The binder, a nanobody, covers a helical surface of the PTS system cellobiose-specific IIA component from Erysipelotrichaceae, where small and hydrophobic residues lie among polar and charged ones.

Target sequence: MNEVDLTQKIEQRLLMIVAHAGDANAKVFDAIDEYESGDTERAYAILDEAQKELLIAHRSQYELMNEEAQGEEIVPSILMIHAMDICMNAANSIQYTKRLIALLETKK

Starting nanobody: EVQLVESGGGLVQPGRSLTLSCAASGFLFSSYVNGWYRQAPGKQRELVAAIAGRIIWYADSVKGRFTISRDNAKNSIYLQMNSLRPEDTALYYCAALDLDTGYEYWGQGTQVTVSS

Here is the predicted structure of the unmutated complex.
Amino acid sequence: MNEVDLTQKIEQRLLMIVAHAGDANAKVFDAIDEYESGDTERAYAILDEAQKELLIAHRSQYELMNEEAQGEEIVPSILMIHAMDICMNAANSIQYTKRLIALLETKK
Amino acid sequence: EVQLVESGGGLVQPGRSLTLSCAASGFLFSSYVNGWYRQAPGKQRELVAAIAGRIIWYADSVKGRFTISRDNAKNSIYLQMNSLRPEDTALYYCAALDLDTGYEYWGQGTQVTVSS
């Protein structure tokens, strides 16, 4: 694979990571809406869906890490930095929301 | 106010083509990651295609049949859908992801139905 082809595949992978992580975070907001409407079971189900979508992004990140470990040089880019930021935001959002819902349930 | 408006959905026969459009107001698409998602009845919403600048990604199920594009002058994105199949039947959503905040804006969706 030449340098142009490798760069294009990395950028496509990063775009896919960003899009899936963004949608996972959007699902967290959907889960909050469901909880507010009184459907706690549906809220947790949507959070599980969000976690599963985030795993798609994580699988692509691990593939990039494996390529680097095999001696391929991967130069950080602005899109790579955003992919990591958006993934971390989604992961924290999921876990924080799960804990918040559990806390609110104990106070009923 | 930020709005995304999809159009171009409809009922078509298998093998035909449709072009979906999504127009933005209140922000510029060129500053965001844009995507098309779809949700079939009883299924989870899935990412179909995404675009950021010159970088484009497609789901395997639509690669070679669907084309995403962006027209910055019209502040719009498009999804050209060729060789449509019954399994493409879904509510199609346009989305814009703000990379600085992680917040995503969504349209209301446009229905695509592929049936004899």

Every structure and outcome here comes from computation, with nothing measured in the laboratory. Residues are numbered sequentially along each chain, not by an antibody scheme. Each step makes one replacement in the nanobody and is compared with the reference, the best design so far.

Q: What comes of changing alanine 52 to leucine, in CDR2?

A: The replacement is computed to be favorable and enters the reference. Ala52 only grazes the target's Leu15, whereas Leu52 packs against the target's Leu79. The longer side chain probably reaches hydrophobic surface that a methyl group cannot.

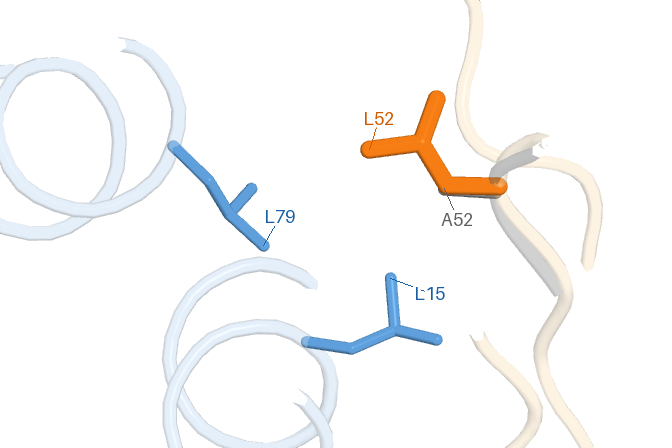
Alanine 52 to leucine, with the old side chain in gray, the new one in orange, and target residues Leu15 and Leu79 in blue. Each close-up shows one of several predicted models, with close polar atoms joined by dashes; some don't hold up in repeat predictions, and the text doesn't count them.

Q: How does aspartate 100 to phenylalanine, in CDR3, fare?

A: It is inferior by the score, so Asp100 stays. The aspartate brushes the target's His82, while the phenylalanine finds no lasting partner. Binder Ile55 gains contact with target Gln12, but that may not offset leaving an aromatic ring exposed.

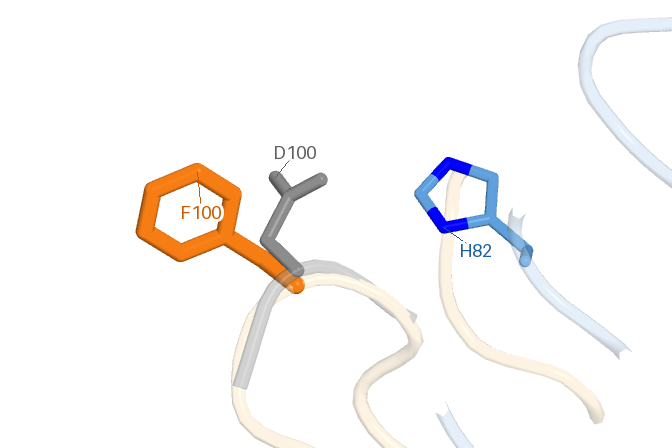
Aspartate 100 to phenylalanine, with target His82.

Q: What about leucine 97 to arginine, also in CDR3?

A: This step is computed to be strongly unfavorable, and Leu97 is kept. The leucine rests on the target's Val18 and Gly22; with arginine, the complex cannot be modelled reliably. A long, charged side chain probably suits this nonpolar patch poorly.

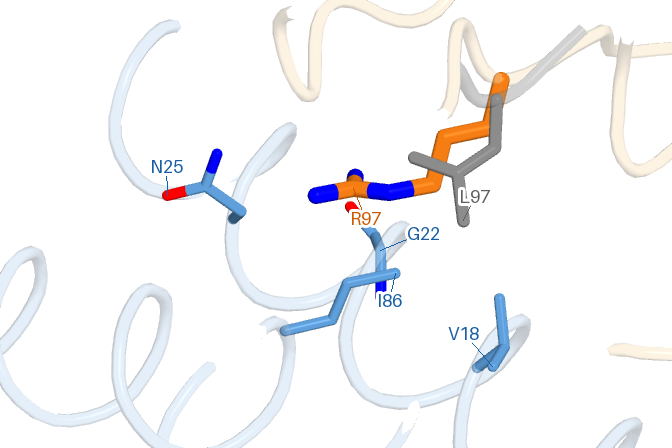
Leucine 97 to arginine, with target Val18, Gly22, Asn25 and Ile86.

Q: In CDR2, what does isoleucine 56 to asparagine do?

A: The score is essentially unchanged, and the reference stands. Ile56 lightly touches the target's Gln12 and Leu15. Asn56 makes a backbone hydrogen bond to Gln12, and binder Ile55 also packs against that residue, yet these added contacts bring no clear gain.

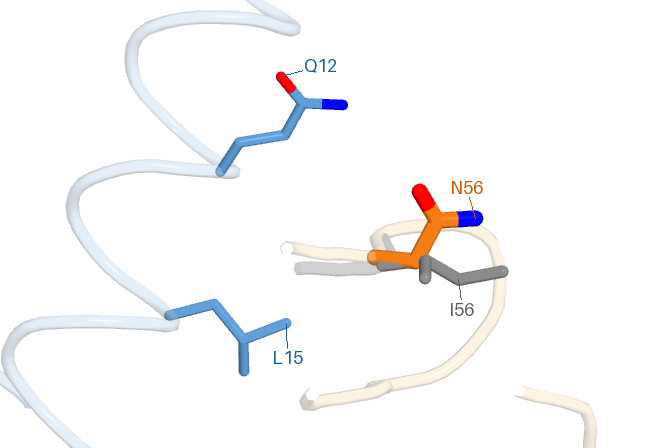
Isoleucine 56 to asparagine, with target Gln12 and Leu15.

Q: How does valine 33 to glutamate, in CDR1, compare?

A: It is far inferior by the score and is dropped. Val33 lies against the target's Leu15, and the glutamate variant has no dependable predicted placement. The likely cause is the cost of burying a carboxylate against a hydrophobic side chain.

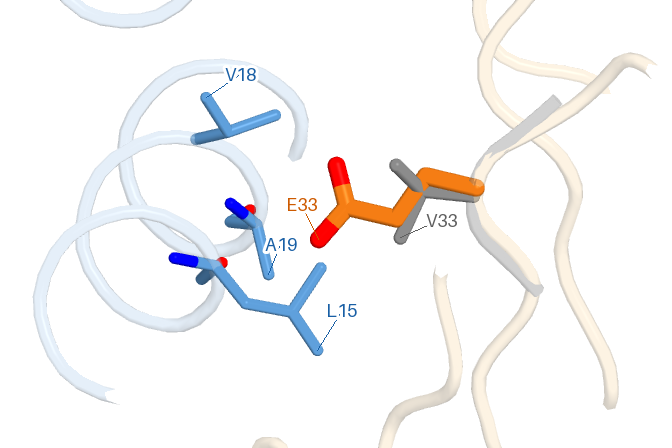
Valine 33 to glutamate, laid onto the earlier design's pose, with target Leu15, Val18 and Ala19.

Q: What follows from leucine 99 to tyrosine, in CDR3?

A: The change is computed to be highly unfavorable, so Leu99 remains. The leucine packs against the target's His82 and forms a backbone hydrogen bond to it. With tyrosine, no trustworthy arrangement emerges, perhaps because the ring is too bulky for this spot.

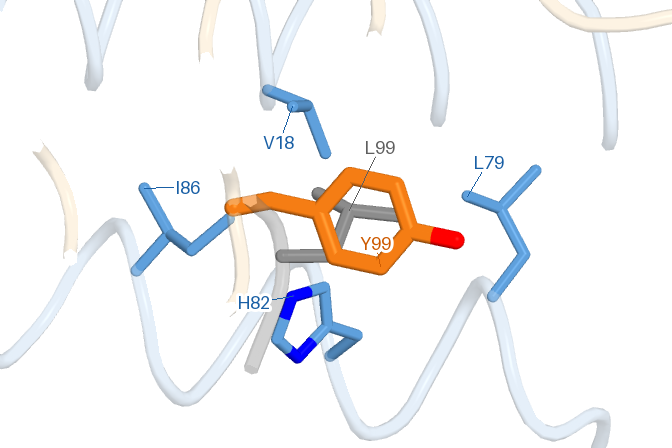
Leucine 99 to tyrosine, with target Val18, Leu79, His82 and Ile86.

Q: Where does isoleucine 56 to threonine, in CDR2, rank?

A: It is about level with the reference and is not carried forward. Like isoleucine, the smaller and more polar threonine only skims the target's Gln12 and Leu15.

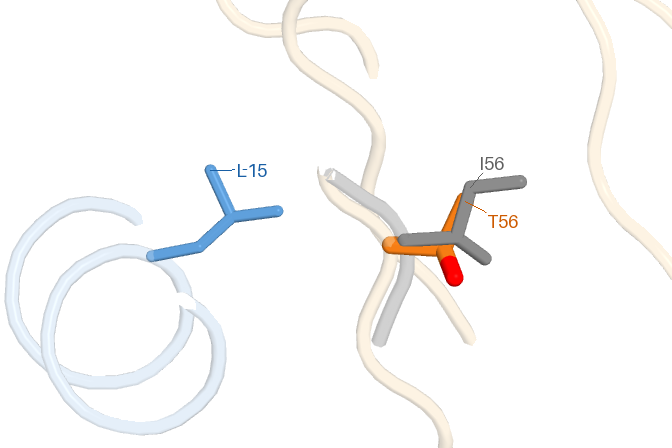
Isoleucine 56 to threonine, with target Leu15.

Q: What about glycine 102 to histidine, in CDR3?

A: The variant is superior by the score and becomes the reference. Gly102 has only slight contact with the target's Asn25, Ile86 and Asn89. His102 packs against Asp85, Ile86 and Asn89 and hydrogen-bonds to Asn89, while binder Leu97 gains contact with Ile86. The imidazole ring seems to suit this partly polar patch by both filling space and offering a hydrogen-bonding partner.

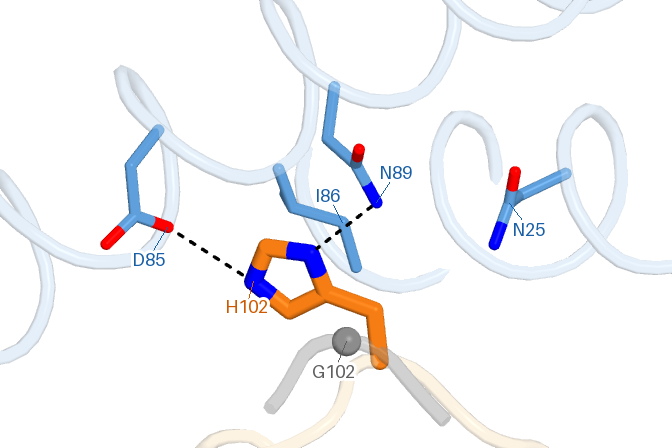
Glycine 102 to histidine, with target Asn25, Asp85, Ile86 and Asn89.

Q: How does isoleucine 56 to methionine, in CDR2, fare?

A: It is computed to be neutral, and Ile56 stays. Although longer and more flexible, methionine makes the same glancing contact with the target's Gln12 and Leu15.

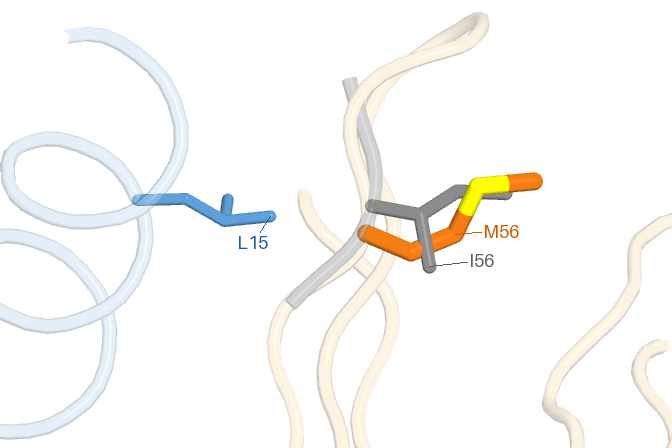
Isoleucine 56 to methionine, with target Leu15.

Q: In CDR3, what does glutamate 104 to serine do?

A: This replacement is computed to be favorable and is carried forward. Glu104 hydrogen-bonds to the backbone of the target's Asp23 but also brings two negative charges close together. Ser104 merely brushes the target's Gly22 and Ala26, and binder Tyr103 now packs against target Phe29. Relief of repulsion, perhaps helped by this aromatic contact, appears to outweigh the lost hydrogen bond.

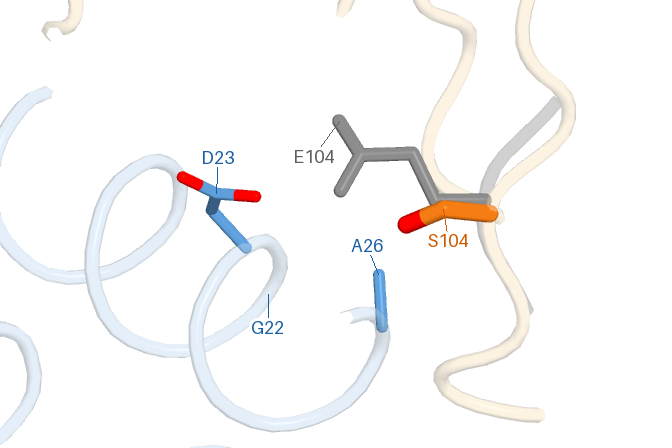
Glutamate 104 to serine, with target Gly22, Asp23 and Ala26.

Q: What comes of isoleucine 51 to leucine, in CDR2?

A: The two designs score about the same, so Ile51 is retained. Either isomer hardly reaches the target's Leu15. Binder Leu52 gains packing with Leu15, and binder Ile55 with target Gln12, without evident benefit.

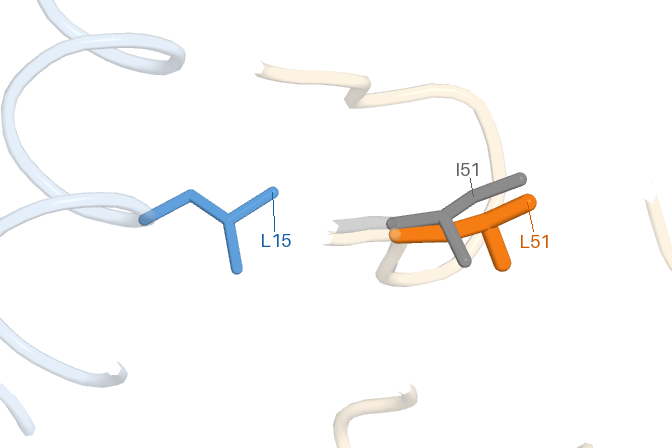
Isoleucine 51 to leucine, with target Leu15.

Q: How does histidine 102 to leucine, in CDR3, compare?

A: By the score it is far inferior, and His102 stays. Leucine still packs against the target's Ile86 and Asn89 but loses the Asp85 contact and the hydrogen bonds to Asn25 and Asn89. Binder Leu97 also loses contact with Ile86, and binder Leu99 its backbone hydrogen bond to target His82. Hydrophobic bulk alone seems unable to hold the loop as histidine does.

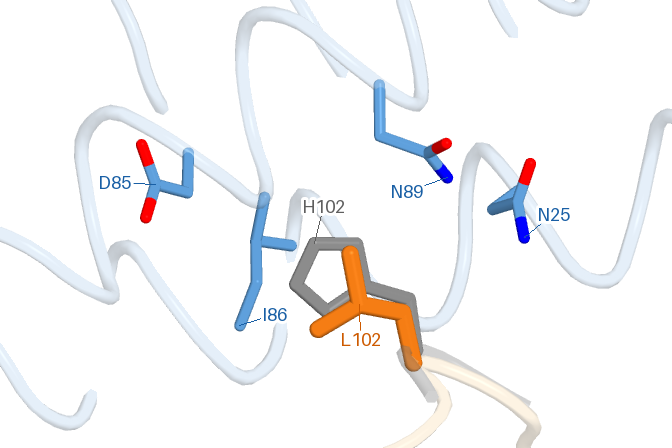
Histidine 102 to leucine, with target Asn25, Asp85, Ile86 and Asn89.

Q: What follows from leucine 99 to threonine, in CDR3?

A: The step is computed to be neutral, and the reference keeps Leu99. Threonine preserves both the packing and the backbone hydrogen bond with the target's His82. Set beside the tyrosine result, this suggests that the position tolerates some polarity more readily than a large ring.

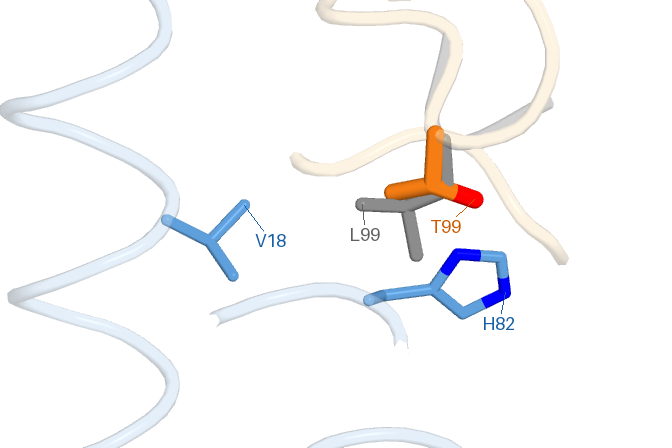
Leucine 99 to threonine, with target Val18 and His82.

Q: Where does alanine 50 to tyrosine, in CDR2, rank?

A: It is computed to be strongly unfavorable and is discarded. Tyr50 keeps alanine's contact with the target's Leu15 and adds Ala19, but binder Trp57 loses target Gln12, and binder Trp106 loses target Asp23. The ring may act as a wedge that disturbs packing elsewhere.

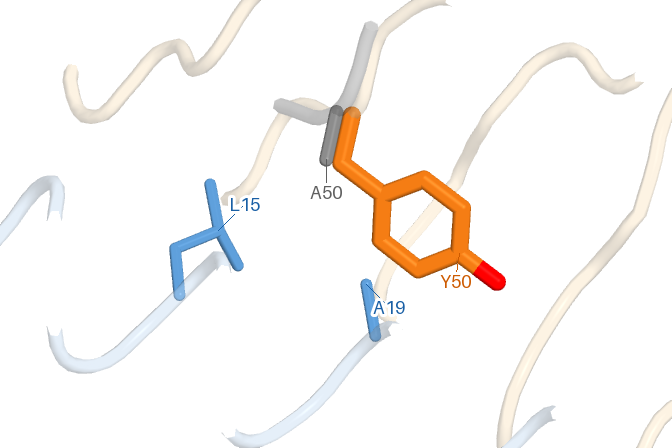
Alanine 50 to tyrosine, with target Leu15 and Ala19.

Q: What about isoleucine 56 to histidine, in CDR2?

A: The score hardly moves, leaving the reference as it is. Histidine, like isoleucine, stays at the fringe of the target's Gln12 and Leu15, while binder Leu52 regains contact with target Leu79. The side chain at position 56 apparently contributes little.

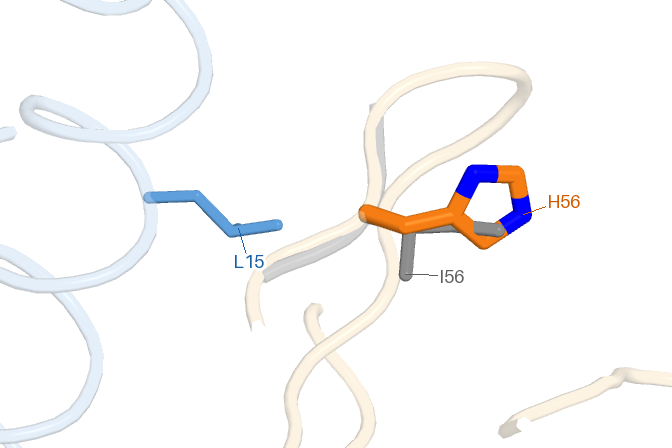
Isoleucine 56 to histidine, with target Leu15.

Q: How does tryptophan 57 to glycine, in CDR2, fare?

A: It is superior by the score and becomes the reference. Trp57 packs against the target's Gln12 and Met16, whereas Gly57 only grazes Leu15 and Met16, and binder Leu52 now settles against Leu15. Removing the indole may let the loop sit better, though the contacts alone do not explain the gain.

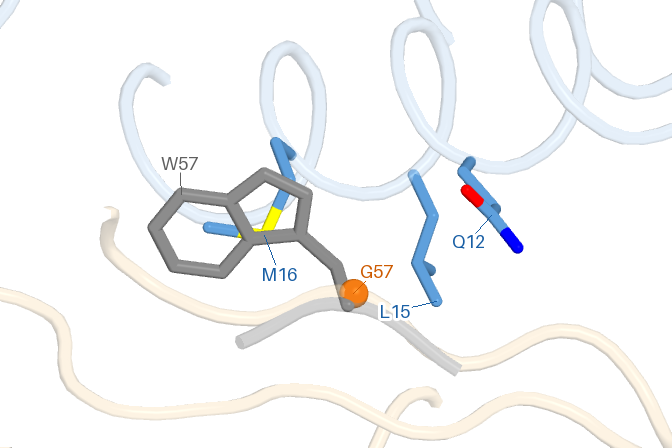
Tryptophan 57 to glycine, with target Gln12, Leu15 and Met16.

The best design overall carries Leu52, Gly57, His102 and Ser104. It is far superior to the start by the score, and its interface is predicted with confidence.

Final nanobody: EVQLVESGGGLVQPGRSLTLSCAASGFLFSSYVNGWYRQAPGKQRELVAAILGRIIGYADSVKGRFTISRDNAKNSIYLQMNSLRPEDTALYYCAALDLDTHYSYWGQGTQVTVSS

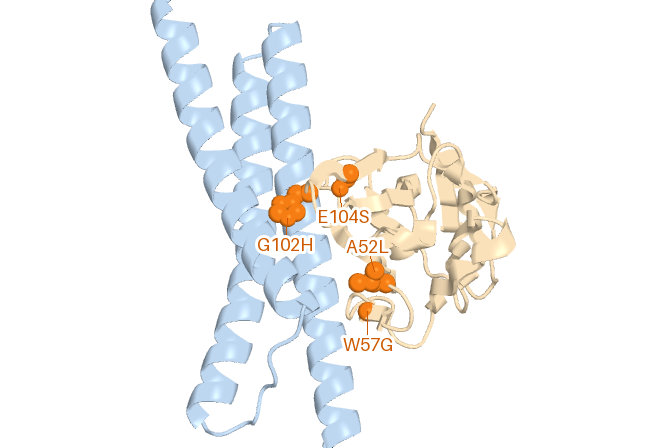
The whole final complex, with the target in pale blue, the binder in pale orange, and side chains that differ from the start as orange spheres.

The predictions favor a binder that surrounds the target's Leu15 with aliphatic side chains: Val33, a small Ala50, Leu52 and Ile55. In CDR3 they favor nonpolar Leu97 against target Val18, Gly22 and Ile86, and a modestly sized leucine or threonine at 99 against target His82. Histidine is preferred at 102, where it both packs and hydrogen-bonds around target Asn89, and neighboring Tyr103 meets target Phe29. Small residues are preferred at binder positions 57 and 104, while 56 accepts every replacement tried.

The binder's framework also contributes in the model, though no step tests it. Arg45 forms salt bridges with target Asp23 and Asp30, and binder Tyr37, Leu47 and Trp106 cover the target from Met16 to Ala26.

The predictions argue against charged replacements at binder positions 33 and 97, large rings at 50 and 99, an unpartnered aromatic at 100, a purely hydrophobic side chain at 102, and an acid at 104 beside the target's Asp23.